# Fitting a minibinder to a Solirubrobacter transducer protein

The target is a methyl-accepting transducer domain-containing protein from Solirubrobacter, or possibly one domain of it. Its site is a helical surface where small and hydrophobic residues lie among charged ones.

Target sequence: MSRFTPNRPDHLVASIVALAEQSNRLALDAAMEAARADREGHTATVVDQICRLAVGAGVSAGEIVWLVTELESATEDLGQLAEAGVAVAGMESCMIAVTEAVQGVADRGAPVEVSSSAEALRRVSAQLAELLPRLQPA

Starting minibinder, 77 residues: MTSREIHERVKELNQEFFERLDEIKAKGGSKEDVIEAFENHRKKVLEVISKSKSEAMKSFMKTLIKNLKSFIYFMAQ

A model of the two together, with the target as the first chain:
């Protein structure tokens, strides 16, 4: 076994796992802020959708964690890296949908905290989108 | 259980939990019904992840269930 650890996808995957944890927390926090702002009750369906999307993103991140565990074997598999890319794309899609839902609540005159949550979600979505090319061979 | 098997089982548990929440909503169920459904879900998830040999996997899944717990309890108050 080589003492040298080559530039490995585990740094990239660790970054993805950290972003997945942050995304899950931010989405659920945004849902709670949207619920606090919902004085007329018209956001209840949106809050439920945000929760489901945040859990869906967590499921996708869990798949990445399982794939990392397999990639830490003696052999790296580019097919499994591409599967991780699909999971990250799924997380990004969920987070874009969450962001749009939270922005809709903010547009109805919600407190500034809701708009701030939408902005934080956009930043995480952009970070996820930036990672996708790194998971592709070409 | 392998890490992949644990992941697949947790995915199934999450799907079952949201199906249970849909049933509760369709029947006009109470916040207590939601809490009960969540606590049953949490127990099942914690049992499954306890079978993992990976401390990183356990920690990640515990974080996710902790975040969901905070959300569910906030919504049920």
């Amino acid at each position: 076994m080589s003492r040298f650890t080559p530039n490995r996808p585990d740094h990239l995957v660790a970054s993805i796992v950290a972003l997945a944890e942050q995304s899950n927390r931010l989405a659920l926090d945004a849902a709670m802020e949207a619920a606090r702002a919902d004085r007329e009750g018209h956001t209840a369906t949106v809050v439920d959708q945000i929760c489901r999307l945040a859990v869906g993103a967590g499921v996708s991140a869990g798949e990445i964690v399982w794939l990392v565990t397999e990639l830490e074997s003696a052999t790296e598999d580019l097919g499994q890296l591409a599967e991780a890319g699909v999971a990250v794309a799924g997380m990004e899609s969920c987070m874009i949908a969450v962001t749009e839902a939270v922005q809709g609540v903010a547009d109805r005159g919600a407190p500034v905290e809701v708009s701030s949550s939408a902005e934080a979600l956009r930043r995480v979505s952009a970070q996820l989108a930036e990672l996708l090319p790194r998971l592709q061979p070409a | 259980m392998t890490s992949r098997e644990i992941h697949e089982r947790v995915k199934e548990l999450n799907q079952e939990f949201f199906e249970r929440l849909d049933e509760i909503k369709a029947k006009g169920g109470s916040k207590e019904d939601v809490i009960e459904a969540f606590e049953n879900h949490r127990k099942k998830v914690l049992e499954v992840i306890s079978k993992s040999k990976s401390e990183a996997m356990k920690s990640f899944m515990k974080t996710l269930i902790k975040n969901l717990k905070s959300f569910i309890y906030f919504m049920a108050q």

The binder meets this surface with helices 1 and 3. All structures and outcomes here are computed predictions, not laboratory measurements. Each design makes two substitutions in the template, meaning the best binder so far.

## The charged flanks and helix 1

Problem: Binder Lys25 forms a salt bridge with target Asp48 but sits near Arg52, while binder Phe74 rests against target Met32 and Arg36. What does changing lysine 25 to histidine and phenylalanine 74 to tyrosine do to the complex's predicted strength?

Solution: Nothing notable, so the template stays. His25 has no lasting contact, and Tyr74 keeps only Met32. Losing both an attraction and a repulsion at position 25 may roughly cancel out.

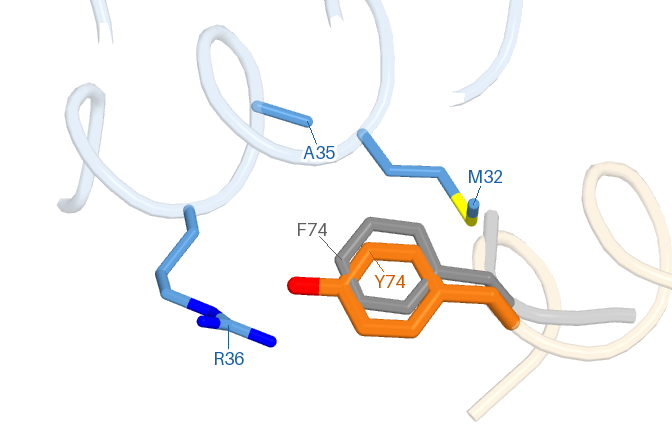
Phenylalanine 74 (gray) to tyrosine (orange), with target Met32, Ala35 and Arg36 in blue. These views use one predicted model apiece and draw its polar contacts as dashes; the description keeps to bonds found in a majority of the models.

Problem: Binder Asn67 hydrogen-bonds to target Asn24, and binder Ser70 grazes target Met32. With asparagine 67 to threonine and serine 70 to glutamate, is the design predicted to bind less well than the template?

Solution: Yes, less well. It cannot be placed reliably, so its contacts are unknown. The shorter threonine may fail to reach Asn24.

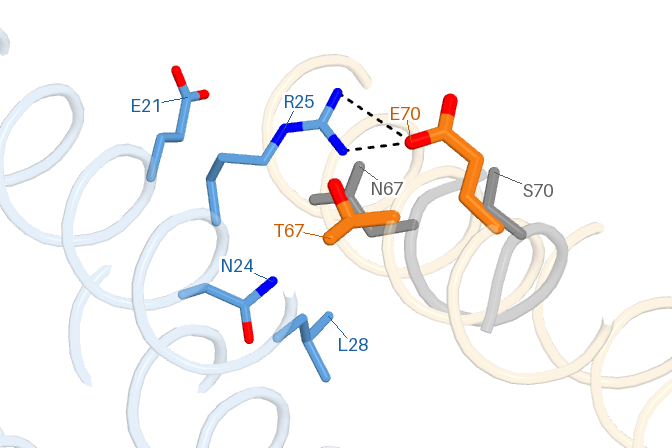
Asparagine 67 to threonine and serine 70 to glutamate, near target Asn24 and Arg25.

Problem: Binder His7 lies against target Val59, Gly62, Glu63 and Trp66, hydrogen-bonding to the last. Binder Phe18 covers target Cys51, Arg52 and Val55. Would histidine 7 to tyrosine with phenylalanine 18 to isoleucine bind better or worse?

Solution: Worse than the template, by prediction, and with no dependable pose. Either change in shape could disturb the packing of helix 1.

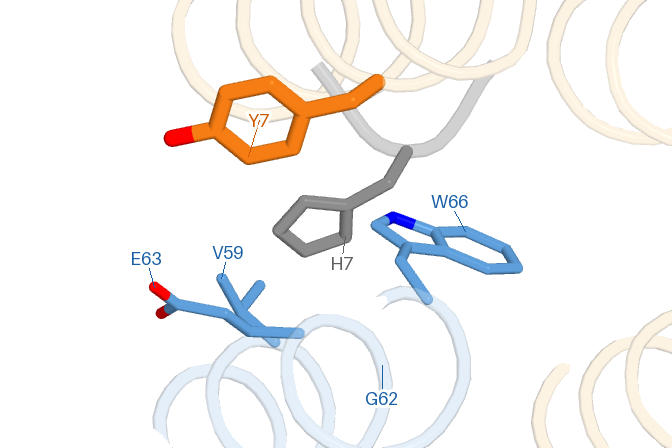
Histidine 7 to tyrosine, overlaid on the earlier pose beside target Val59, Gly62, Glu63 and Trp66.

## The central helical face and its neighbors

Problem: Binder Ser54, in a loop, has no stable target contact. Binder Phe60 touches target Val17, Glu21, Ala61, Gly62 and Val65. Does the binder bind better with serine 54 to asparagine and phenylalanine 60 to histidine?

Solution: Yes, far better in the prediction, and this becomes the template. Asn54 hydrogen-bonds to target Thr69 and Glu70. His60 stays against Val17, Glu21 and Ala61 while hydrogen-bonding to Glu21 and the backbone of target Gly58. A polar ring probably suits this partly polar pocket, though either substitution could drive the gain. Elsewhere, binder Arg4 gains a salt bridge to target Glu83.

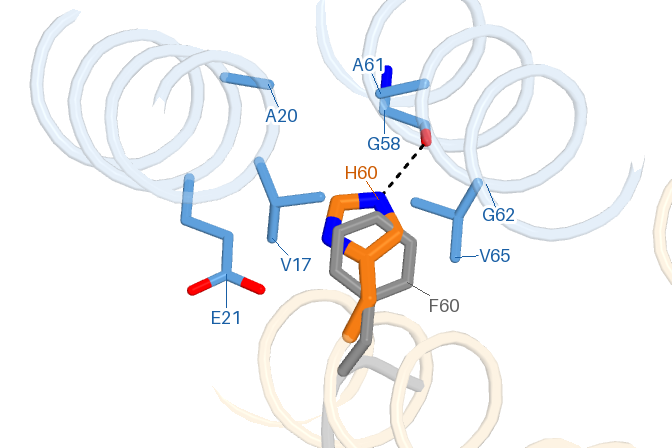
Phenylalanine 60 to histidine, among target Val17, Glu21, Gly58 and Ala61.

Problem: Binder Phe18 covers target Cys51, Arg52 and Val55, and binder Phe74 meets target Met32 and Arg36. How does predicted affinity change with phenylalanine 18 to leucine and phenylalanine 74 to histidine?

Solution: Predicted affinity falls sharply, and the binder shifts. Leu18 now touches target Arg52 and Val59, while His74 keeps Met32 and hydrogen-bonds to Arg36. Losing the broad ring over Cys51 and Val55 may unseat helix 1.

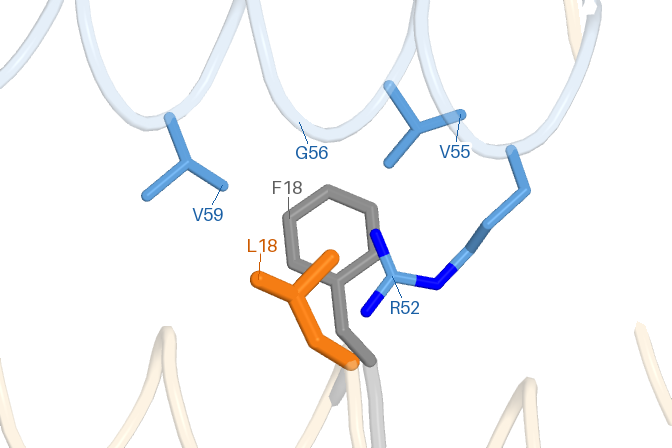
Phenylalanine 18 to leucine near target Arg52, Val55 and Val59, with the old binder overlaid on the new pose.

Problem: Binder Leu68 sits on target Val55, and binder Phe74 on target Met32 and Arg36. What do leucine 68 to histidine and phenylalanine 74 to tyrosine do to the complex's strength?

Solution: They are predicted to weaken it greatly, leaving the pose uncertain. Since Tyr74 appears tolerated in an earlier design, suspicion falls on His68, which would put a polar ring against a hydrophobic valine.

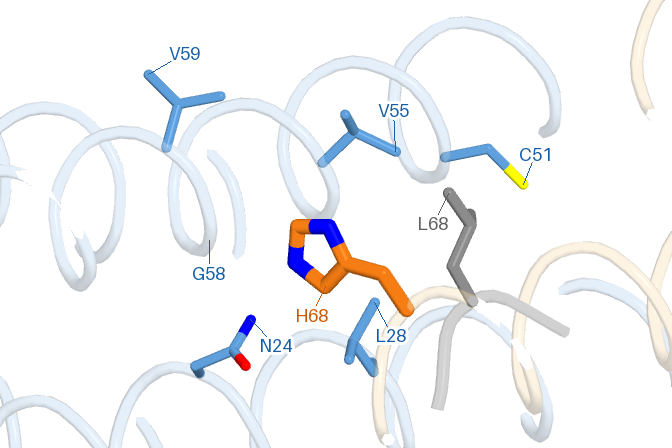
Leucine 68 to histidine, near target Leu28, Val55 and Gly58.

Problem: Binder Leu64 fits against target Asn24 and Gly58. Binder Asn67 hydrogen-bonds to that same Asn24 and touches target Arg25. Does the design with leucine 64 to lysine and asparagine 67 to aspartate bind less well?

Solution: Yes, modelled binding is far weaker, with no trustworthy pose. Burying lysine's charge is a plausible cost, and aspartate lacks asparagine's hydrogen-bond donor.

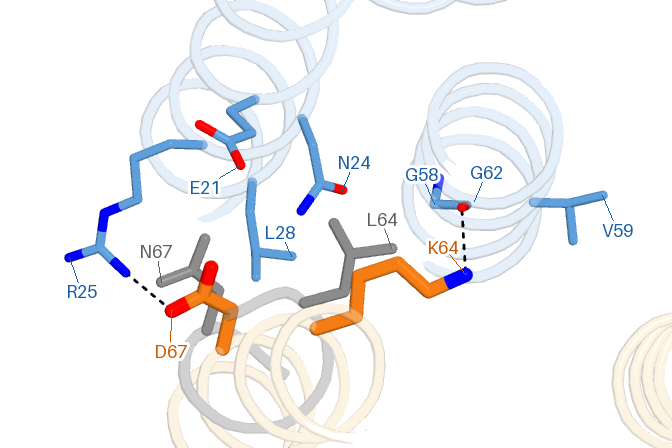
Leucine 64 to lysine and asparagine 67 to aspartate, near target Asn24, Arg25 and Gly58.

Problem: Binder Phe18 lies over target Cys51, Arg52 and Val55, and binder Leu64 over target Asn24 and Gly58. Would phenylalanine 18 to isoleucine with leucine 64 to phenylalanine bind better or worse?

Solution: Much worse than the template, in the prediction. The contacts are unresolved, but isoleucine may cover too little at position 18, while phenylalanine may crowd position 64.

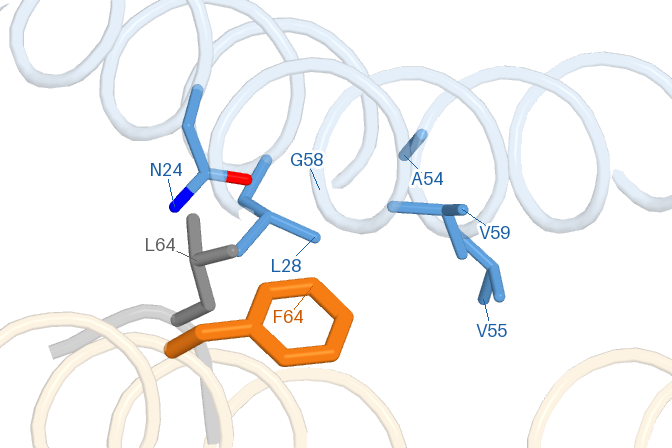
Leucine 64 to phenylalanine, near target Asn24, Leu28, Val55 and Gly58.

Problem: Binder Arg4 leans on target Trp66 and pairs with Glu83, while binder Leu64 meets target Asn24 and Gly58. Is binding better with arginine 4 to asparagine and leucine 64 to valine?

Solution: No, it is computed to be far worse, and no clear pose emerges. Asparagine cannot make the salt bridge, and valine may be too short to fill the space over Gly58.

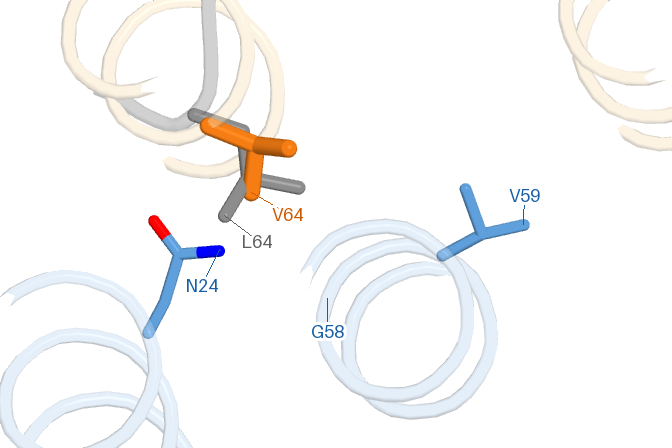
Leucine 64 to valine, near target Asn24, Gly58 and Val59.

## Around target Val65 and Trp66

Problem: Binder Met57 touches target Trp66, and binder Ser70 only brushes target Met32. How does predicted affinity respond to methionine 57 to tyrosine and serine 70 to aspartate?

Solution: Predicted affinity rises, and both substitutions enter the template. Tyr57 contacts target Gly62 as well as Trp66, and Asp70 forms a salt bridge with target Arg25. Broader packing and charge pairing may both contribute.

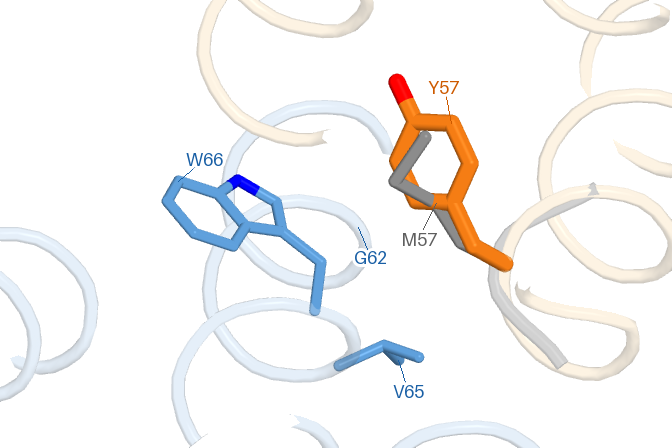
Methionine 57 to tyrosine, beside target Gly62, Val65 and Trp66.

Problem: Binder Gln15 has no persistent target contact, and binder Ala56 just reaches target Val65. What do glutamine 15 to glutamate and alanine 56 to leucine do to the complex's strength?

Solution: They are predicted to strengthen it, and both are carried forward. Leu56 nestles against target Val17 and Val65, while Glu15 finds no regular partner. Better hydrophobic packing is the likelier explanation, although neither change is tested alone.

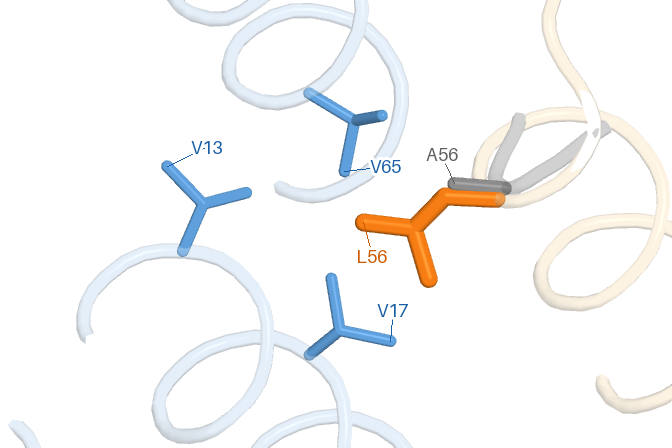
Alanine 56 to leucine, beside target Val13, Val17 and Val65.

Problem: Binder His7 contacts target Val59, Gly62, Glu63 and Trp66, now hydrogen-bonding to Val59's backbone. Binder Asp22 pairs with target Arg52. Do histidine 7 to arginine and aspartate 22 to glutamate make the design bind less well?

Solution: Yes, much less well by prediction. Arg7 forms salt bridges with target Glu63 and Glu83 but leaves Val59 and Gly62, while Glu22 keeps the Arg52 bridge. The new charge pairs apparently cannot replace histidine's close fit.

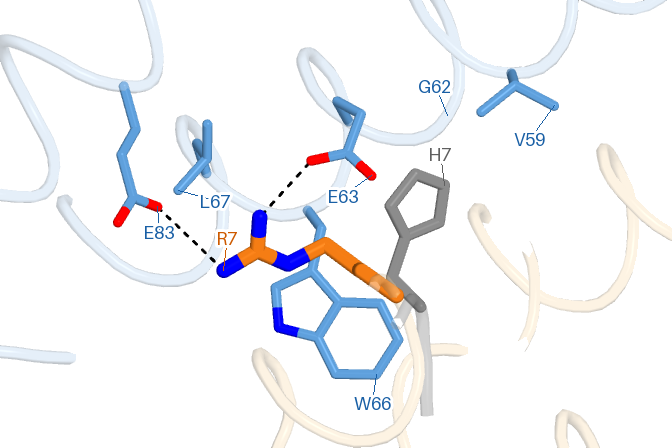
Histidine 7 to arginine, with target Val59, Glu63, Trp66 and Glu83.

Problem: Binder Leu56 contacts target Val17 and Val65, and binder Met75 contacts target Ala35 and Val47. Would leucine 56 to tryptophan with methionine 75 to isoleucine bind better or worse?

Solution: The prediction is worse than the template. Trp56 spreads across target Asp10, Val13, Ala14, Val65 and Thr69 but loses Val17, and Ile75 scarcely reaches Ala35 and Val47. Fit may suffer at either end of helix 3, despite tryptophan's wider reach.

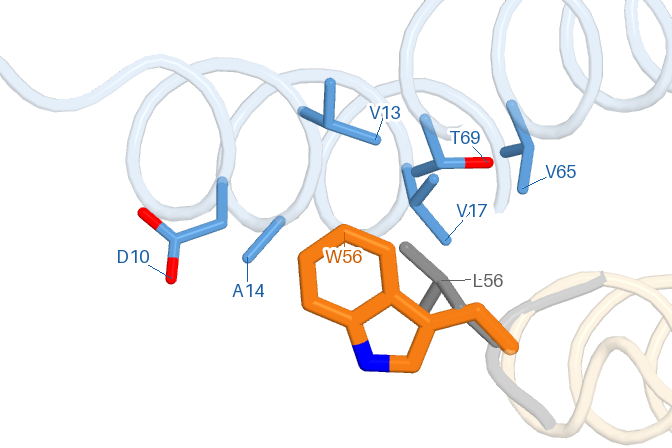
Leucine 56 to tryptophan, among target Asp10, Val13, Val17, Val65 and Thr69.

Problem: Binder Arg4 engages target Trp66 and Glu83, and binder His7 meets target Val59, Gly62, Glu63 and Trp66. Is binding better with arginine 4 to lysine and histidine 7 to leucine?

Solution: No, it is expected to be worse. Lys4 holds no stable contact despite keeping the charge. Leu7 retains only Glu63 and Trp66 and cannot hydrogen-bond to Val59's backbone. Both losses may matter.

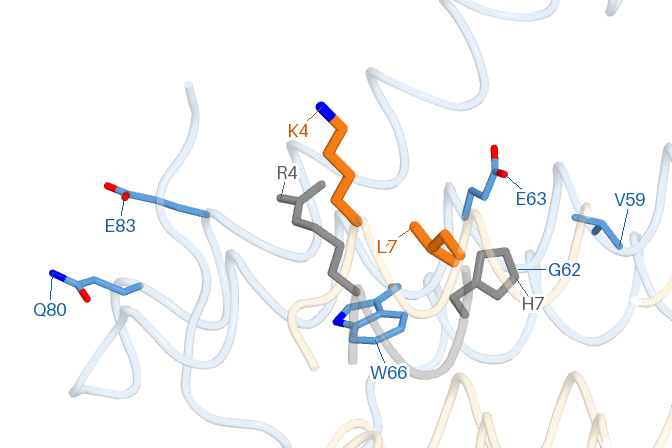
Histidine 7 to leucine and arginine 4 to lysine, near target Val59, Glu63, Trp66 and Glu83.

## Ring positions on both helices

Problem: Binder Phe18 rests on target Cys51, Arg52 and Val55, and binder Phe74 on target Met32 and Arg36. What happens to predicted affinity with phenylalanine 18 to tryptophan and phenylalanine 74 to isoleucine?

Solution: Predicted affinity holds steady, and the template is unchanged. Trp18 keeps the same partners, while Ile74 keeps only Met32. This suggests that position 18 accepts another aromatic ring and position 74 can manage without one.

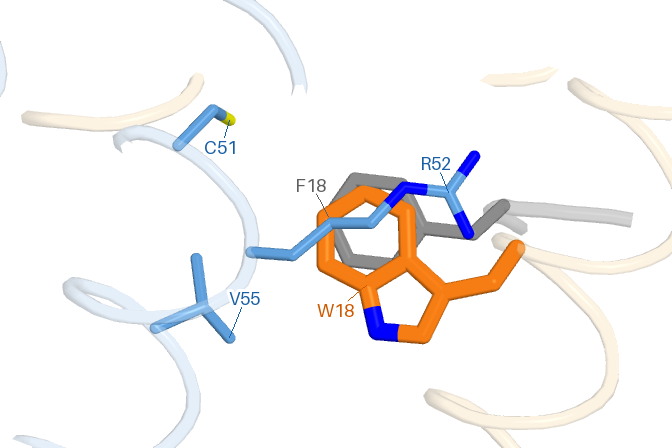
Phenylalanine 18 to tryptophan, beside target Cys51, Arg52 and Val55.

Problem: Binder His7 touches target Val59, Gly62, Glu63 and Trp66, and binder Leu64 touches target Asn24 and Gly58. What do histidine 7 to tyrosine and leucine 64 to glutamine do to the complex's strength?

Solution: They weaken the modelled complex. Tyr7 hydrogen-bonds to Glu63 but loses Gly62 and the bond to Val59's backbone. Gln64 hydrogen-bonds to Gly58's backbone but loses Asn24. The new bonds probably fail to repay the lost fit.

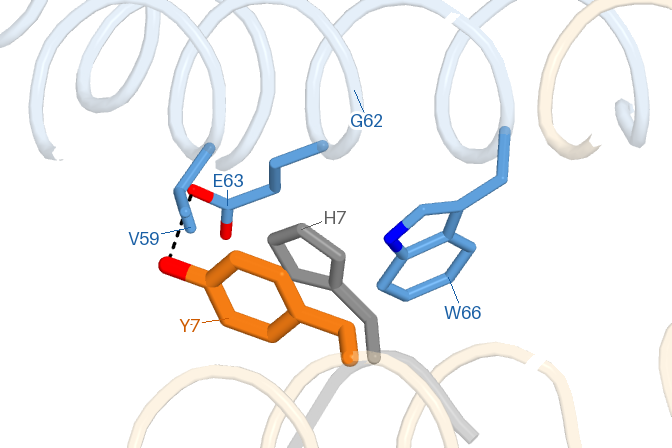
Histidine 7 to tyrosine, beside target Val59, Gly62, Glu63 and Trp66.

Problem: Binder His60 touches target Val17 and Ala61 and hydrogen-bonds to Glu21 and Gly58's backbone. Binder Asp70 pairs with target Arg25. With histidine 60 to phenylalanine and aspartate 70 to asparagine, does the design bind less well?

Solution: Yes, less well in the prediction. Phe60 occupies the pocket without the hydrogen bonds, and Asn70 loses the salt bridge, merely skimming target Met32. These polar interactions likely matter, though their shares cannot be separated.

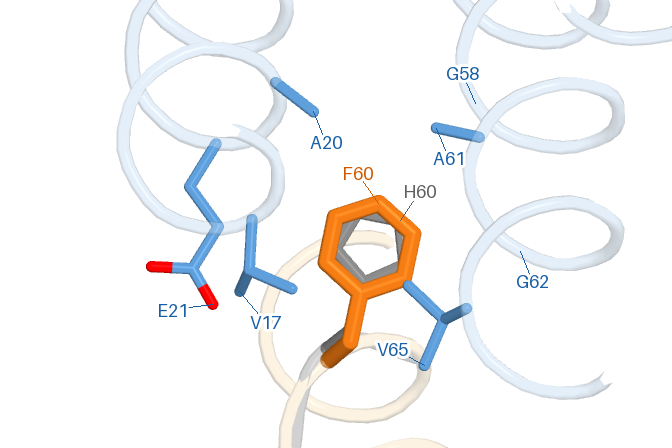
Histidine 60 to phenylalanine, among target Val17, Ala20, Glu21, Gly58 and Ala61.

## The whole interface

The best design carries serine 54 to asparagine, phenylalanine 60 to histidine, methionine 57 to tyrosine, serine 70 to aspartate, glutamine 15 to glutamate and alanine 56 to leucine. It is predicted to bind far better than the start, with a confidently modelled interface.

Final sequence: MTSREIHERVKELNEEFFERLDEIKAKGGSKEDVIEAFENHRKKVLEVISKSKNELYKSHMKTLIKNLKDFIYFMAQ

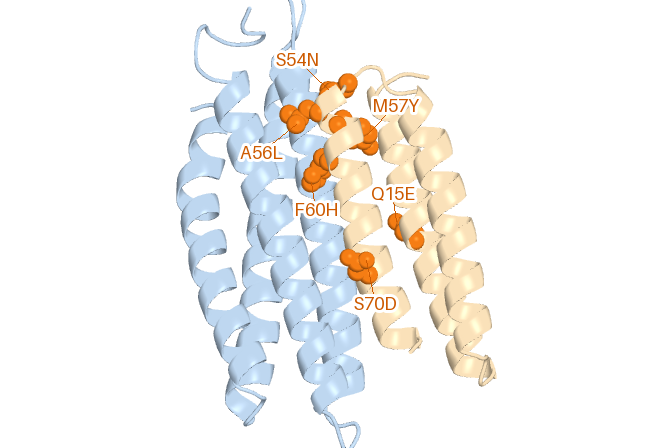
The final complex, with the target pale blue, the binder pale orange and side chains that differ from the start as orange spheres.

Because substitutions come in pairs, preferences at single positions are inferences. On binder helix 1, the predictions favor arginine at 4 to reach target Glu83, a compact histidine at 7 over target Gly62, and an aromatic ring at 18 over target Cys51 and Val55.

Along binder helix 3, they favor well-fitted packing: Leu56 on target Val17 and Val65, Tyr57 on target Trp66, Leu64 over target Gly58, Leu68 on target Val55 and Met75 on target Ala35 and Val47. Binder Phe71, against target Leu28 and Met32, is never varied. Polar side chains are favored where partners await: binder Asn54 with target Thr69 and Glu70, His60 with target Glu21, Asn67 with target Asn24, and Asp70 with target Arg25. Position 74 appears more forgiving.

The predictions argue against smaller aliphatic side chains at 18, changes in size or polarity at 64, a polar ring at 68, and trading His7's close fit for extra salt bridges.